Exploring a nanobody interface with an archaeal Nmd3 domain

The target is an Nmd3 N-terminal domain-containing protein from a Candidatus Woesearchaeota archaeon, possibly a single domain of it. Its binding site spans a helix, a stretch of sheet and nearby loops. All structures here are modeled, so every outcome is a prediction rather than a measurement.

Target sequence: MKEGIYSNEGYFEAKLQIRPADKKIIDYALSEITKRKNVFIAKEVKLKTGIDFYITSYRFAVSLARNMKRKFGGEIKISRQLYTQHYLTSKLVYRITVLYRVKKQPL

Starting nanobody sequence: EVQLVESGGGLVQTGGSLRLSCTASGSLSDFDIIGWYRQVPGTQYELVAGIDDFLDPFYEDSVKGRFTISRDNAKNTLYLQMNSLKPEDTGMYYCAGVNFEKRTGSWGQGTQVTVSS

Co-folded model of the target and the binder:
Amino acid sequence: MKEGIYSNEGYFEAKLQIRPADKKIIDYALSEITKRKNVFIAKEVKLKTGIDFYITSYRFAVSLARNMKRKFGGEIKISRQLYTQHYLTSKLVYRITVLYRVKKQPL
Amino acid sequence: EVQLVESGGGLVQTGGSLRLSCTASGSLSDFDIIGWYRQVPGTQYELVAGIDDFLDPFYEDSVKGRFTISRDNAKNTLYLQMNSLKPEDTGMYYCAGVNFEKRTGSWGQGTQVTVSS
């Protein structure tokens, strides 16, 4: 459900990028997040090239992207970024970015 | 707070090997993600290799096939086996880990790796 899937912006583990912003795939992603009790969207950023979801669980974000690839095709790229500012209390932390590129020839 | 202490750095010739160790004061399983980072002074930190209990090990492209990350939870030790070393592998190597649920992180003081030509 829409209101039950958002949390405060202060905590997330992964950024899920969908390129381009395909409505069918976005609707699937939101439906799957709604089904998971302990997974929330901390932030979403709409871009002309796509949409980014900041998700509170990196394990779920990766699993969701894999399910999207299995269900709709396309490609996944996972990258890790080093941050020089501490995440909470540490000097260096990293977060996971999961890029899902929509298959160009869907059926 | 879990403390991380690196060891095993040193001076080695091109083509040589080193094995880095990172010993935790607590349990390595407390980290969701733990890995090795490196820095040449004056540059950005680079994630070299990472491991967790969910994803396959990650390797930076330039070290794939040459470096192997592993851990021994019984010894609370993370390893980085570095083979076929090149001068561009020179840097300070750090062990670092993050626990997302506890919102904590740790990293050590580093161990120097110098690869001579």

Residues are numbered sequentially along each chain, without an antibody numbering scheme. In the starting model, the nanobody's CDR2 meets the target helix at Y58, R59 and V62. Its CDR3 reaches target Y11, E13 and L88, while CDR1 and the framework cover target R80, L82, L92, Y94 and I96. Each round makes replacements in the parent, the best design so far.

Q: Is a variant with L to F at position 55 and F to L at position 58 predicted to out-bind the parent?

A: No, it falls short. In CDR2, binder L55 rests against target Y58 and V62, and binder F58 against target R80. The swap keeps both positions hydrophobic but yields no reliable pose, so the new contacts are unknown. Shape may matter here, since leucine lacks the flat ring that suits an arginine neighbor.

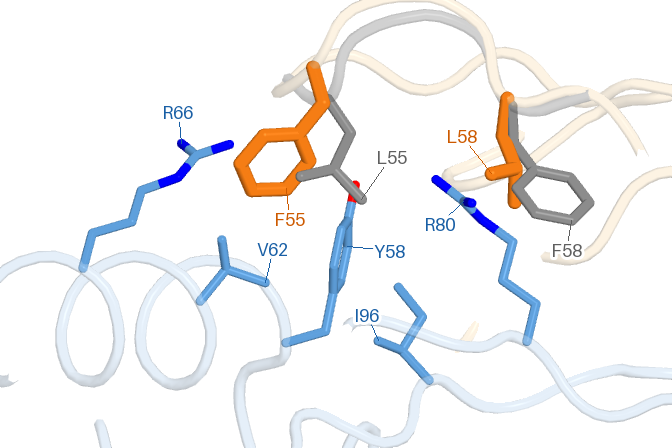
L to F at 55 and F to L at 58 near target Y58, V62 and R80, with old side chains gray, new ones orange and target residues blue. Only one of the repeated predictions is pictured each time, with dashes for its possible hydrogen bonds; the text follows the consensus of the predictions, so the two can differ.

Q: Could you check whether L to Q at position 55 with R to Q at position 103 gives the target a stronger predicted partner?

A: No, a weaker one. Binder L55 loses its hydrophobic side chain, and R103 in CDR3 loses the long, charged one that lies along target Y11 and L88. Glutamine may cover these surfaces less well, but the model cannot place the variant with confidence.

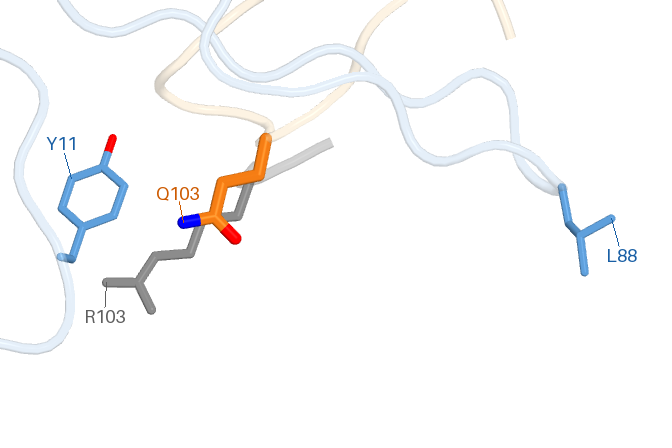
R to Q at 103 beside target Y11 and L88.

Q: Classify F to Y at position 54 with F to A at position 100 by its predicted effect on affinity.

A: Affinity-reducing, with an uncertain pose. Binder F54 contacts target R59 and V62. Binder F100, in CDR3, lies against target E13 and Y58 and hydrogen-bonds to Y11 through a backbone link. Losing that ring seems more disruptive than adding a hydroxyl at 54, though the two are not separated.

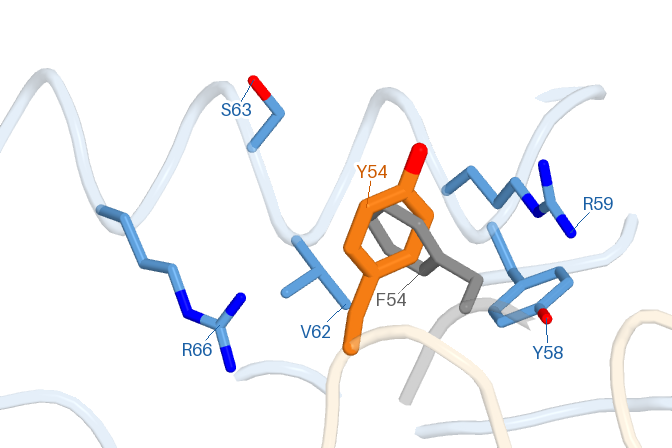
F to Y at 54 beside target R59, V62, S63 and R66.

Q: Can D to E at position 56 with S to T at position 106 beat the parent in predicted binding?

A: No, it does worse and finds no dependable pose. Binder D56 in CDR2 only grazes target R80, and S106 in CDR3 has no lasting contact. These sparse contacts do not explain why such conservative replacements fail.

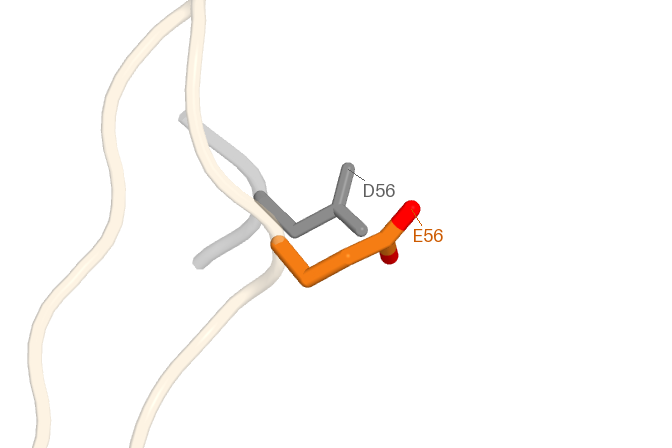
D to E at 56, with no target residue close enough to draw.

Q: Would you check whether D to I at position 52 with D to Y at position 53 makes a stronger partner in the model?

A: No, a weaker one, and its placement is unclear. Binder D52 brushes target Y58, while D53 forms a salt bridge with target R59. Removing both CDR2 carboxylates probably suits this arginine-bearing surface poorly.

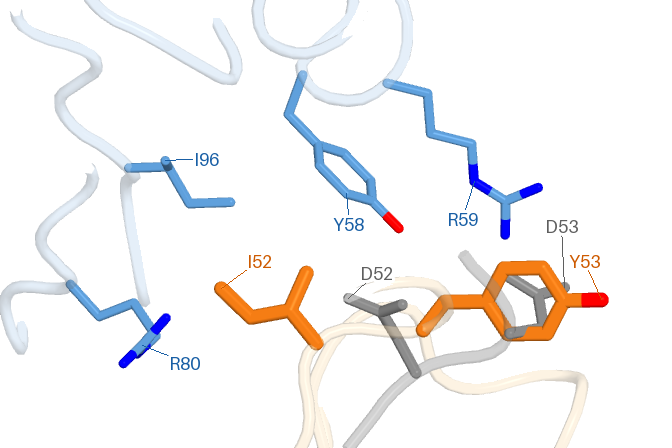
D to I at 52 and D to Y at 53 near target Y58, R59 and R80.

Q: Is L to R at position 55 with G to V at position 105 predicted to be affinity-enhancing, affinity-reducing or neutral?

A: Roughly neutral, so the parent stays. Binder R55 gives up leucine's contacts, while V105 in CDR3 reaches target L92, which glycine did not. The pose shifts: binder D32 and D52 form salt bridges with target R59 and R80 respectively, and D53 gains a backbone hydrogen bond with target Y58. Binder I33 leaves target I96, and L47 leaves target R80. Gains and losses appear to cancel.

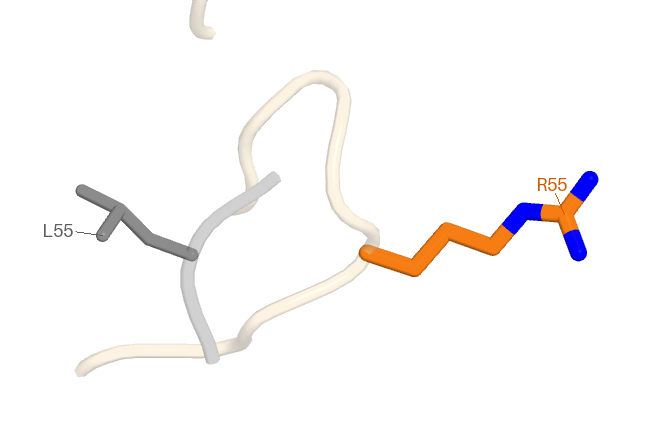
L to R at 55, with no target residue near enough to show.

Q: Is F to E at position 54 with F to D at position 58 expected to out-bind the parent?

A: No, it falls short, without a trustworthy pose. These binder rings lie against target R59 and R80 respectively, so acids might seem natural substitutes. However, rings can cover an arginine's flat end and hydrocarbon stem, and F54 also meets target V62. Added charge apparently cannot make up for that surface.

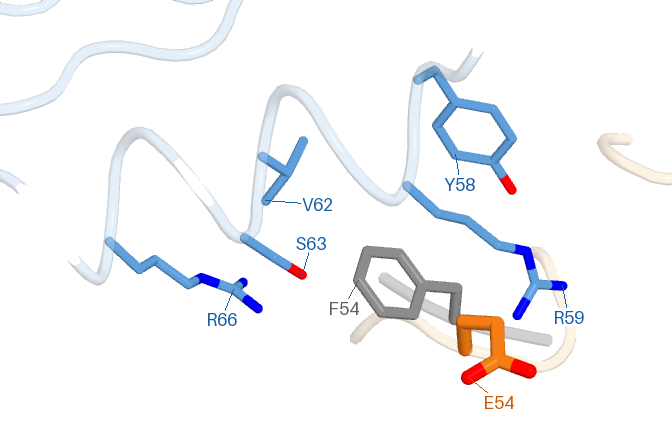
F to E at 54 near target R59, V62, S63 and R66.

Q: Could you check whether L to I at position 28 with P to T at position 57 offers a stronger predicted partner?

A: Yes, a far stronger one, and it becomes the parent. Neither position 28 in CDR1 nor 57 in CDR2 holds a steady contact before or after, but the pose shifts. Binder S29 and F31 gain backbone hydrogen bonds with target R59, and D32 settles against target Y58. Binder I33, L47 and L55 lose touch with target I96, R80 and Y58 respectively. The effect is probably indirect, perhaps through loop shape, and neither replacement can claim it alone.

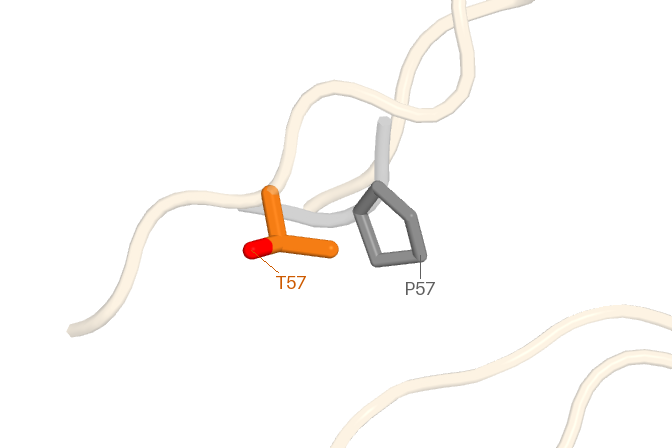
P to T at 57, with no target residue within drawing range.

Q: Classify the predicted effect of D to L at position 30 with F to V at position 31.

A: Strongly affinity-reducing, with no convincing pose. In CDR1, binder D30 lightly touches target R59, and F31 makes a backbone hydrogen bond with it. Valine keeps the backbone atoms, so altered loop shape or the lost negative charge at 30 may be responsible.

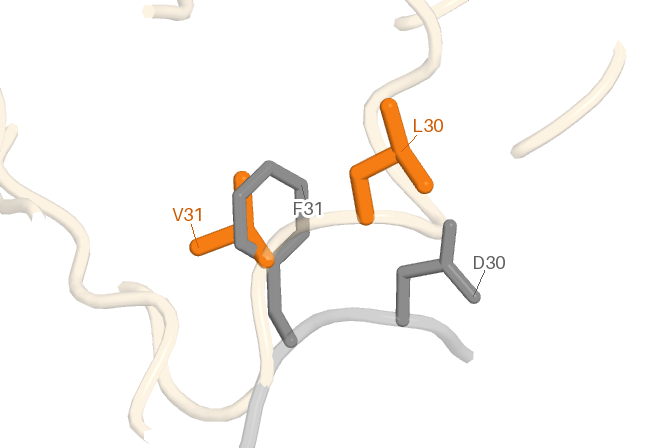
D to L at 30 and F to V at 31, shown without nearby target residues.

Q: Can D to Q at position 30 with F to W at position 58 out-bind the parent in the model?

A: No, it about ties, and the parent stays. Binder Q30 skims target R59 as aspartate did, and W58 keeps the contact with target R80. This suggests that 58 accepts a larger ring and that the charge at 30 is dispensable.

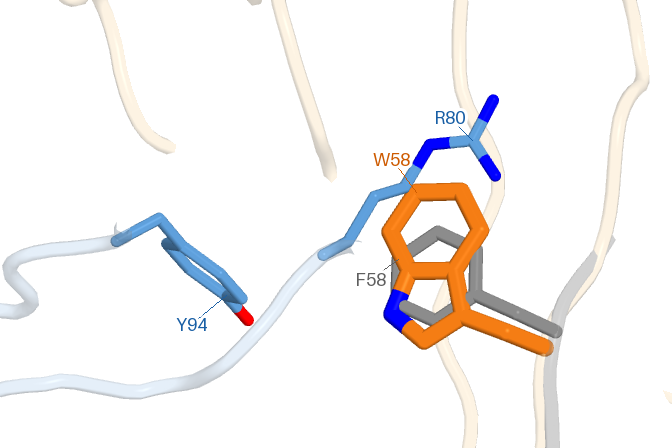
F to W at 58 beside target R80 and Y94.

Q: If you have time, could you check whether E to A at position 101 with G to S at position 105 makes a stronger predicted partner?

A: Yes, a stronger one, and both CDR3 replacements carry forward. Binder S105 nestles against target L92 and hydrogen-bonds to its backbone, where glycine had no steady contact. Position 101 stays at the fringe of target Y11 and E13, though alanine may relieve repulsion from E13. Binder D56 also closes onto target R80. Either replacement, or both, could supply the gain.

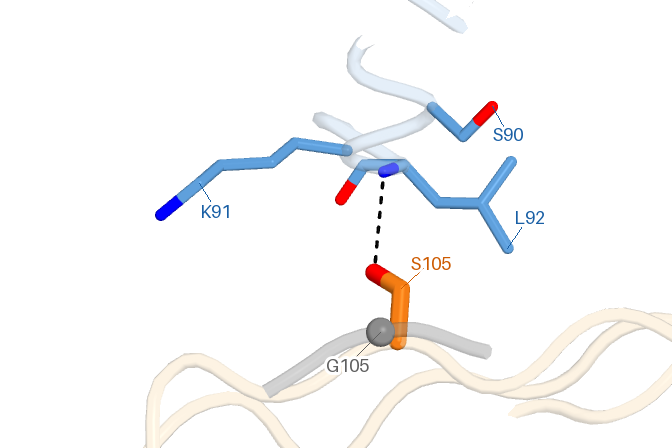
G to S at 105 beside target S90, K91 and L92.

Q: How would you classify D to S at position 30 with F to M at position 100 for predicted affinity?

A: Strongly affinity-reducing, and the pose is unresolved. In this parent, binder D30 has a backbone hydrogen bond with target R59. Binder F100 keeps its link to target Y11 and sits among E13, Y58 and Y94. Flexible methionine may fill that aromatic setting poorly.

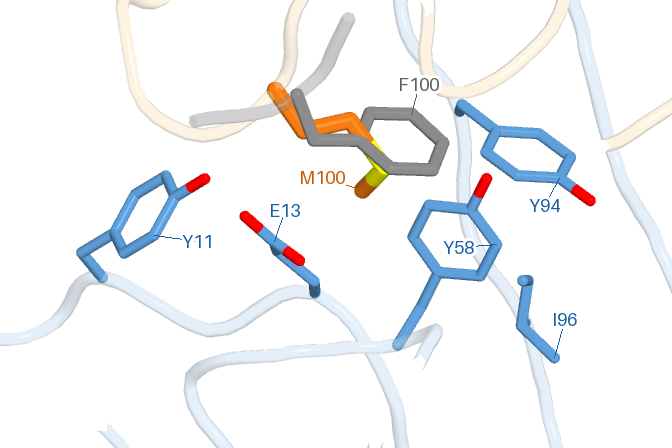
F to M at 100 among target Y11, E13, Y58 and Y94.

Q: Is D to E at position 30 with D to Y at position 52 predicted to out-bind the parent?

A: No, it falls far short and cannot be placed reliably. Binder D52 now hydrogen-bonds to target Y58 and forms a salt bridge with R80. Tyrosine removes that charge and adds bulk, a likelier cause than lengthening the acid at 30 beside target R59.

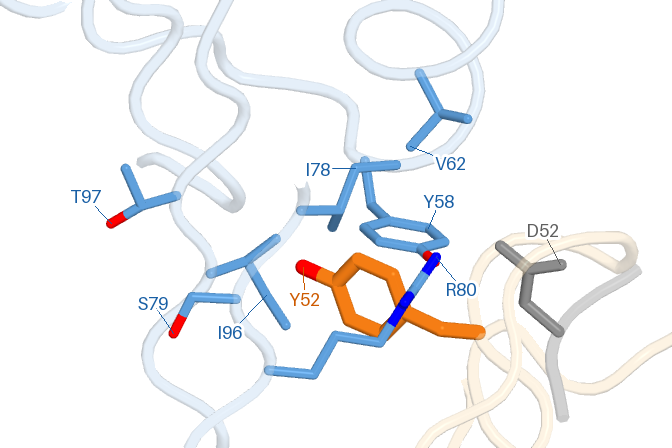
D to Y at 52 near target Y58, I78, R80 and I96.

Q: Would you check whether D to P at position 30 with F to G at position 58 gives a stronger modeled partner?

A: No, a much weaker one, with no settled pose. Proline could distort the binder's CDR1 backbone where it bonds to target R59. Glycine removes the ring lying against target R80 and Y94. Either could account for the loss.

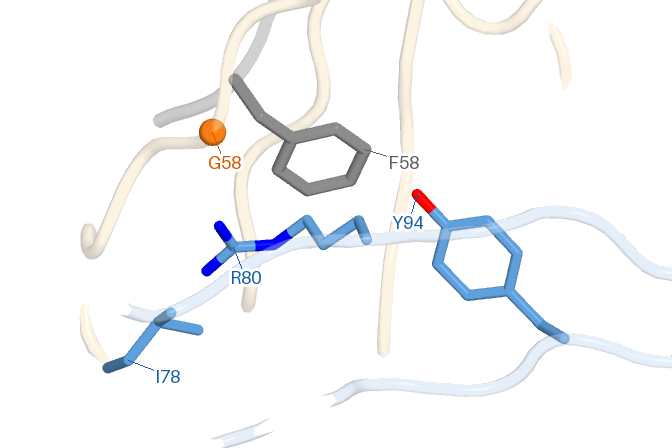
F to G at 58 near target I78, R80 and Y94.

Q: Classify L to G at position 55 with F to M at position 100 by expected affinity.

A: Strongly affinity-reducing, and no clear pose emerges. Binder L55 no longer has a steady contact, although glycine could loosen CDR2. Suspicion falls again on losing the F100 ring next to target Y58 and Y94.

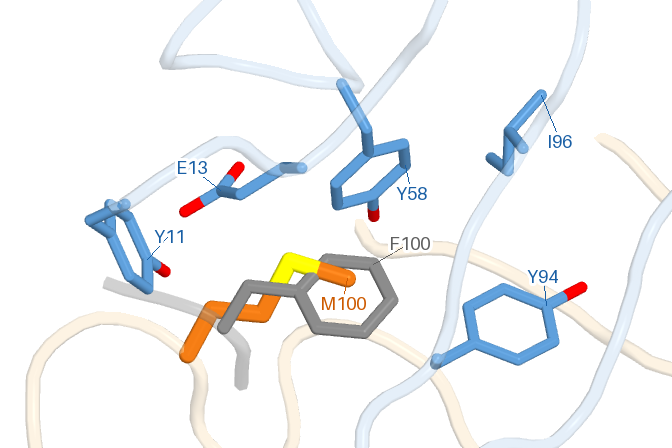
F to M at 100 beside target E13, Y58 and Y94.

Q: Can F to W at position 100 with S to G at position 105 surpass the parent's predicted binding?

A: No, it falls far short, with an undetermined pose. Glycine removes the binder side chain that meets target L92. Earlier parents manage with glycine there, so tryptophan may also fit badly among target E13, Y58 and Y94.

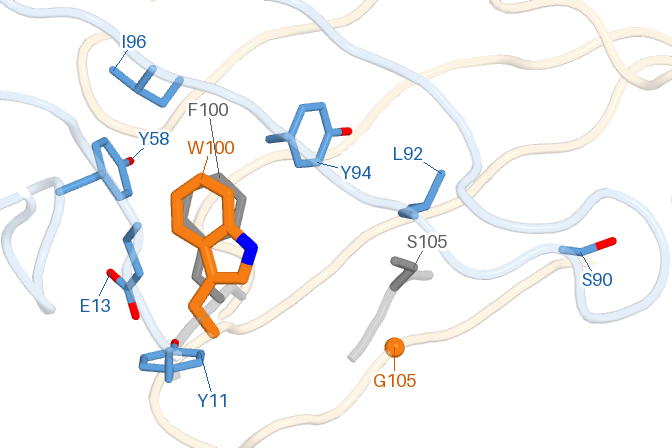
F to W at 100 and S to G at 105 near target Y11, Y58, L92 and Y94.

Q: Could you check whether F to L at position 31 with F to M at position 100 yields a stronger predicted partner?

A: No, a far weaker one that the model cannot position confidently. Leucine may disturb the binder loop that bonds to target R59. Methionine at 100 accompanies a large loss with each partner replacement tried, which implicates it without isolating it.

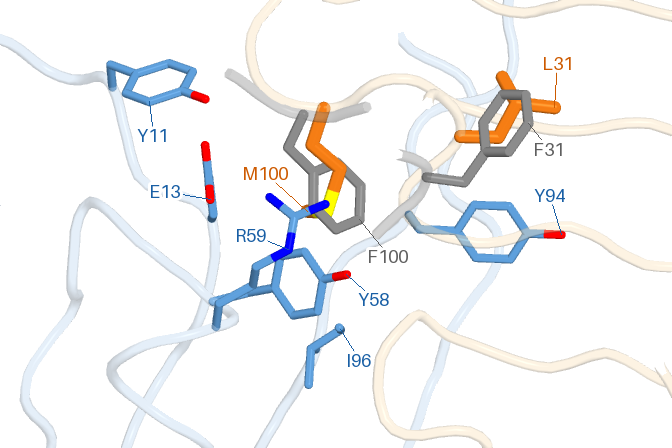
F to M at 100 and F to L at 31 near target Y11, Y58, R59 and Y94.

The best design overall carries L to I at 28, P to T at 57, E to A at 101 and G to S at 105. It is predicted to bind far better than the start, with moderate confidence in its interface.

Final sequence: EVQLVESGGGLVQTGGSLRLSCTASGSISDFDIIGWYRQVPGTQYELVAGIDDFLDTFYEDSVKGRFTISRDNAKNTLYLQMNSLKPEDTGMYYCAGVNFAKRTSSWGQGTQVTVSS

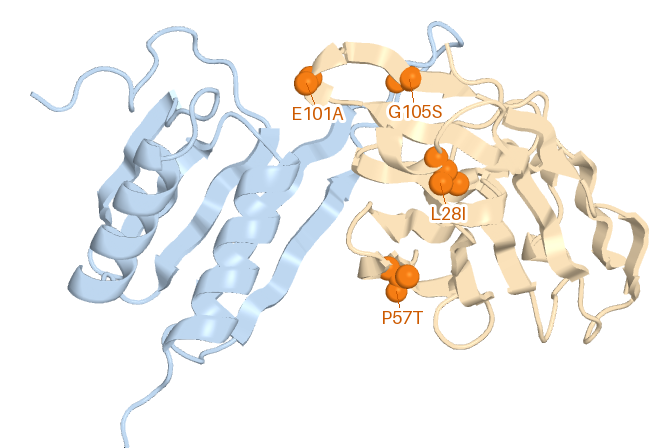
The final complex, with the target pale blue, the binder pale orange and side chains that differ from the start as orange spheres.

The predictions favor a binder that meets the target's arginines with both acids and rings. Target R59 takes salt bridges from binder D32 and D53 and backbone hydrogen bonds from positions 29 to 31, while F54 covers the helix from R59 to R66. Target R80 pairs with binder D52 and D56 and an aromatic at 58, either F or W. Phenylalanine appears best at binder position 100, among target Y11, E13, Y58 and Y94. Around target L92, the models favor a small hydrogen-bonding serine at 105 alongside binder Y37, V98 and W107.

They also favor keeping I28 with T57, and A101 with S105. They discourage trading interface rings for acids or small residues, removing the CDR2 aspartates, and replacing F31 or F100, although each warning rests on paired replacements.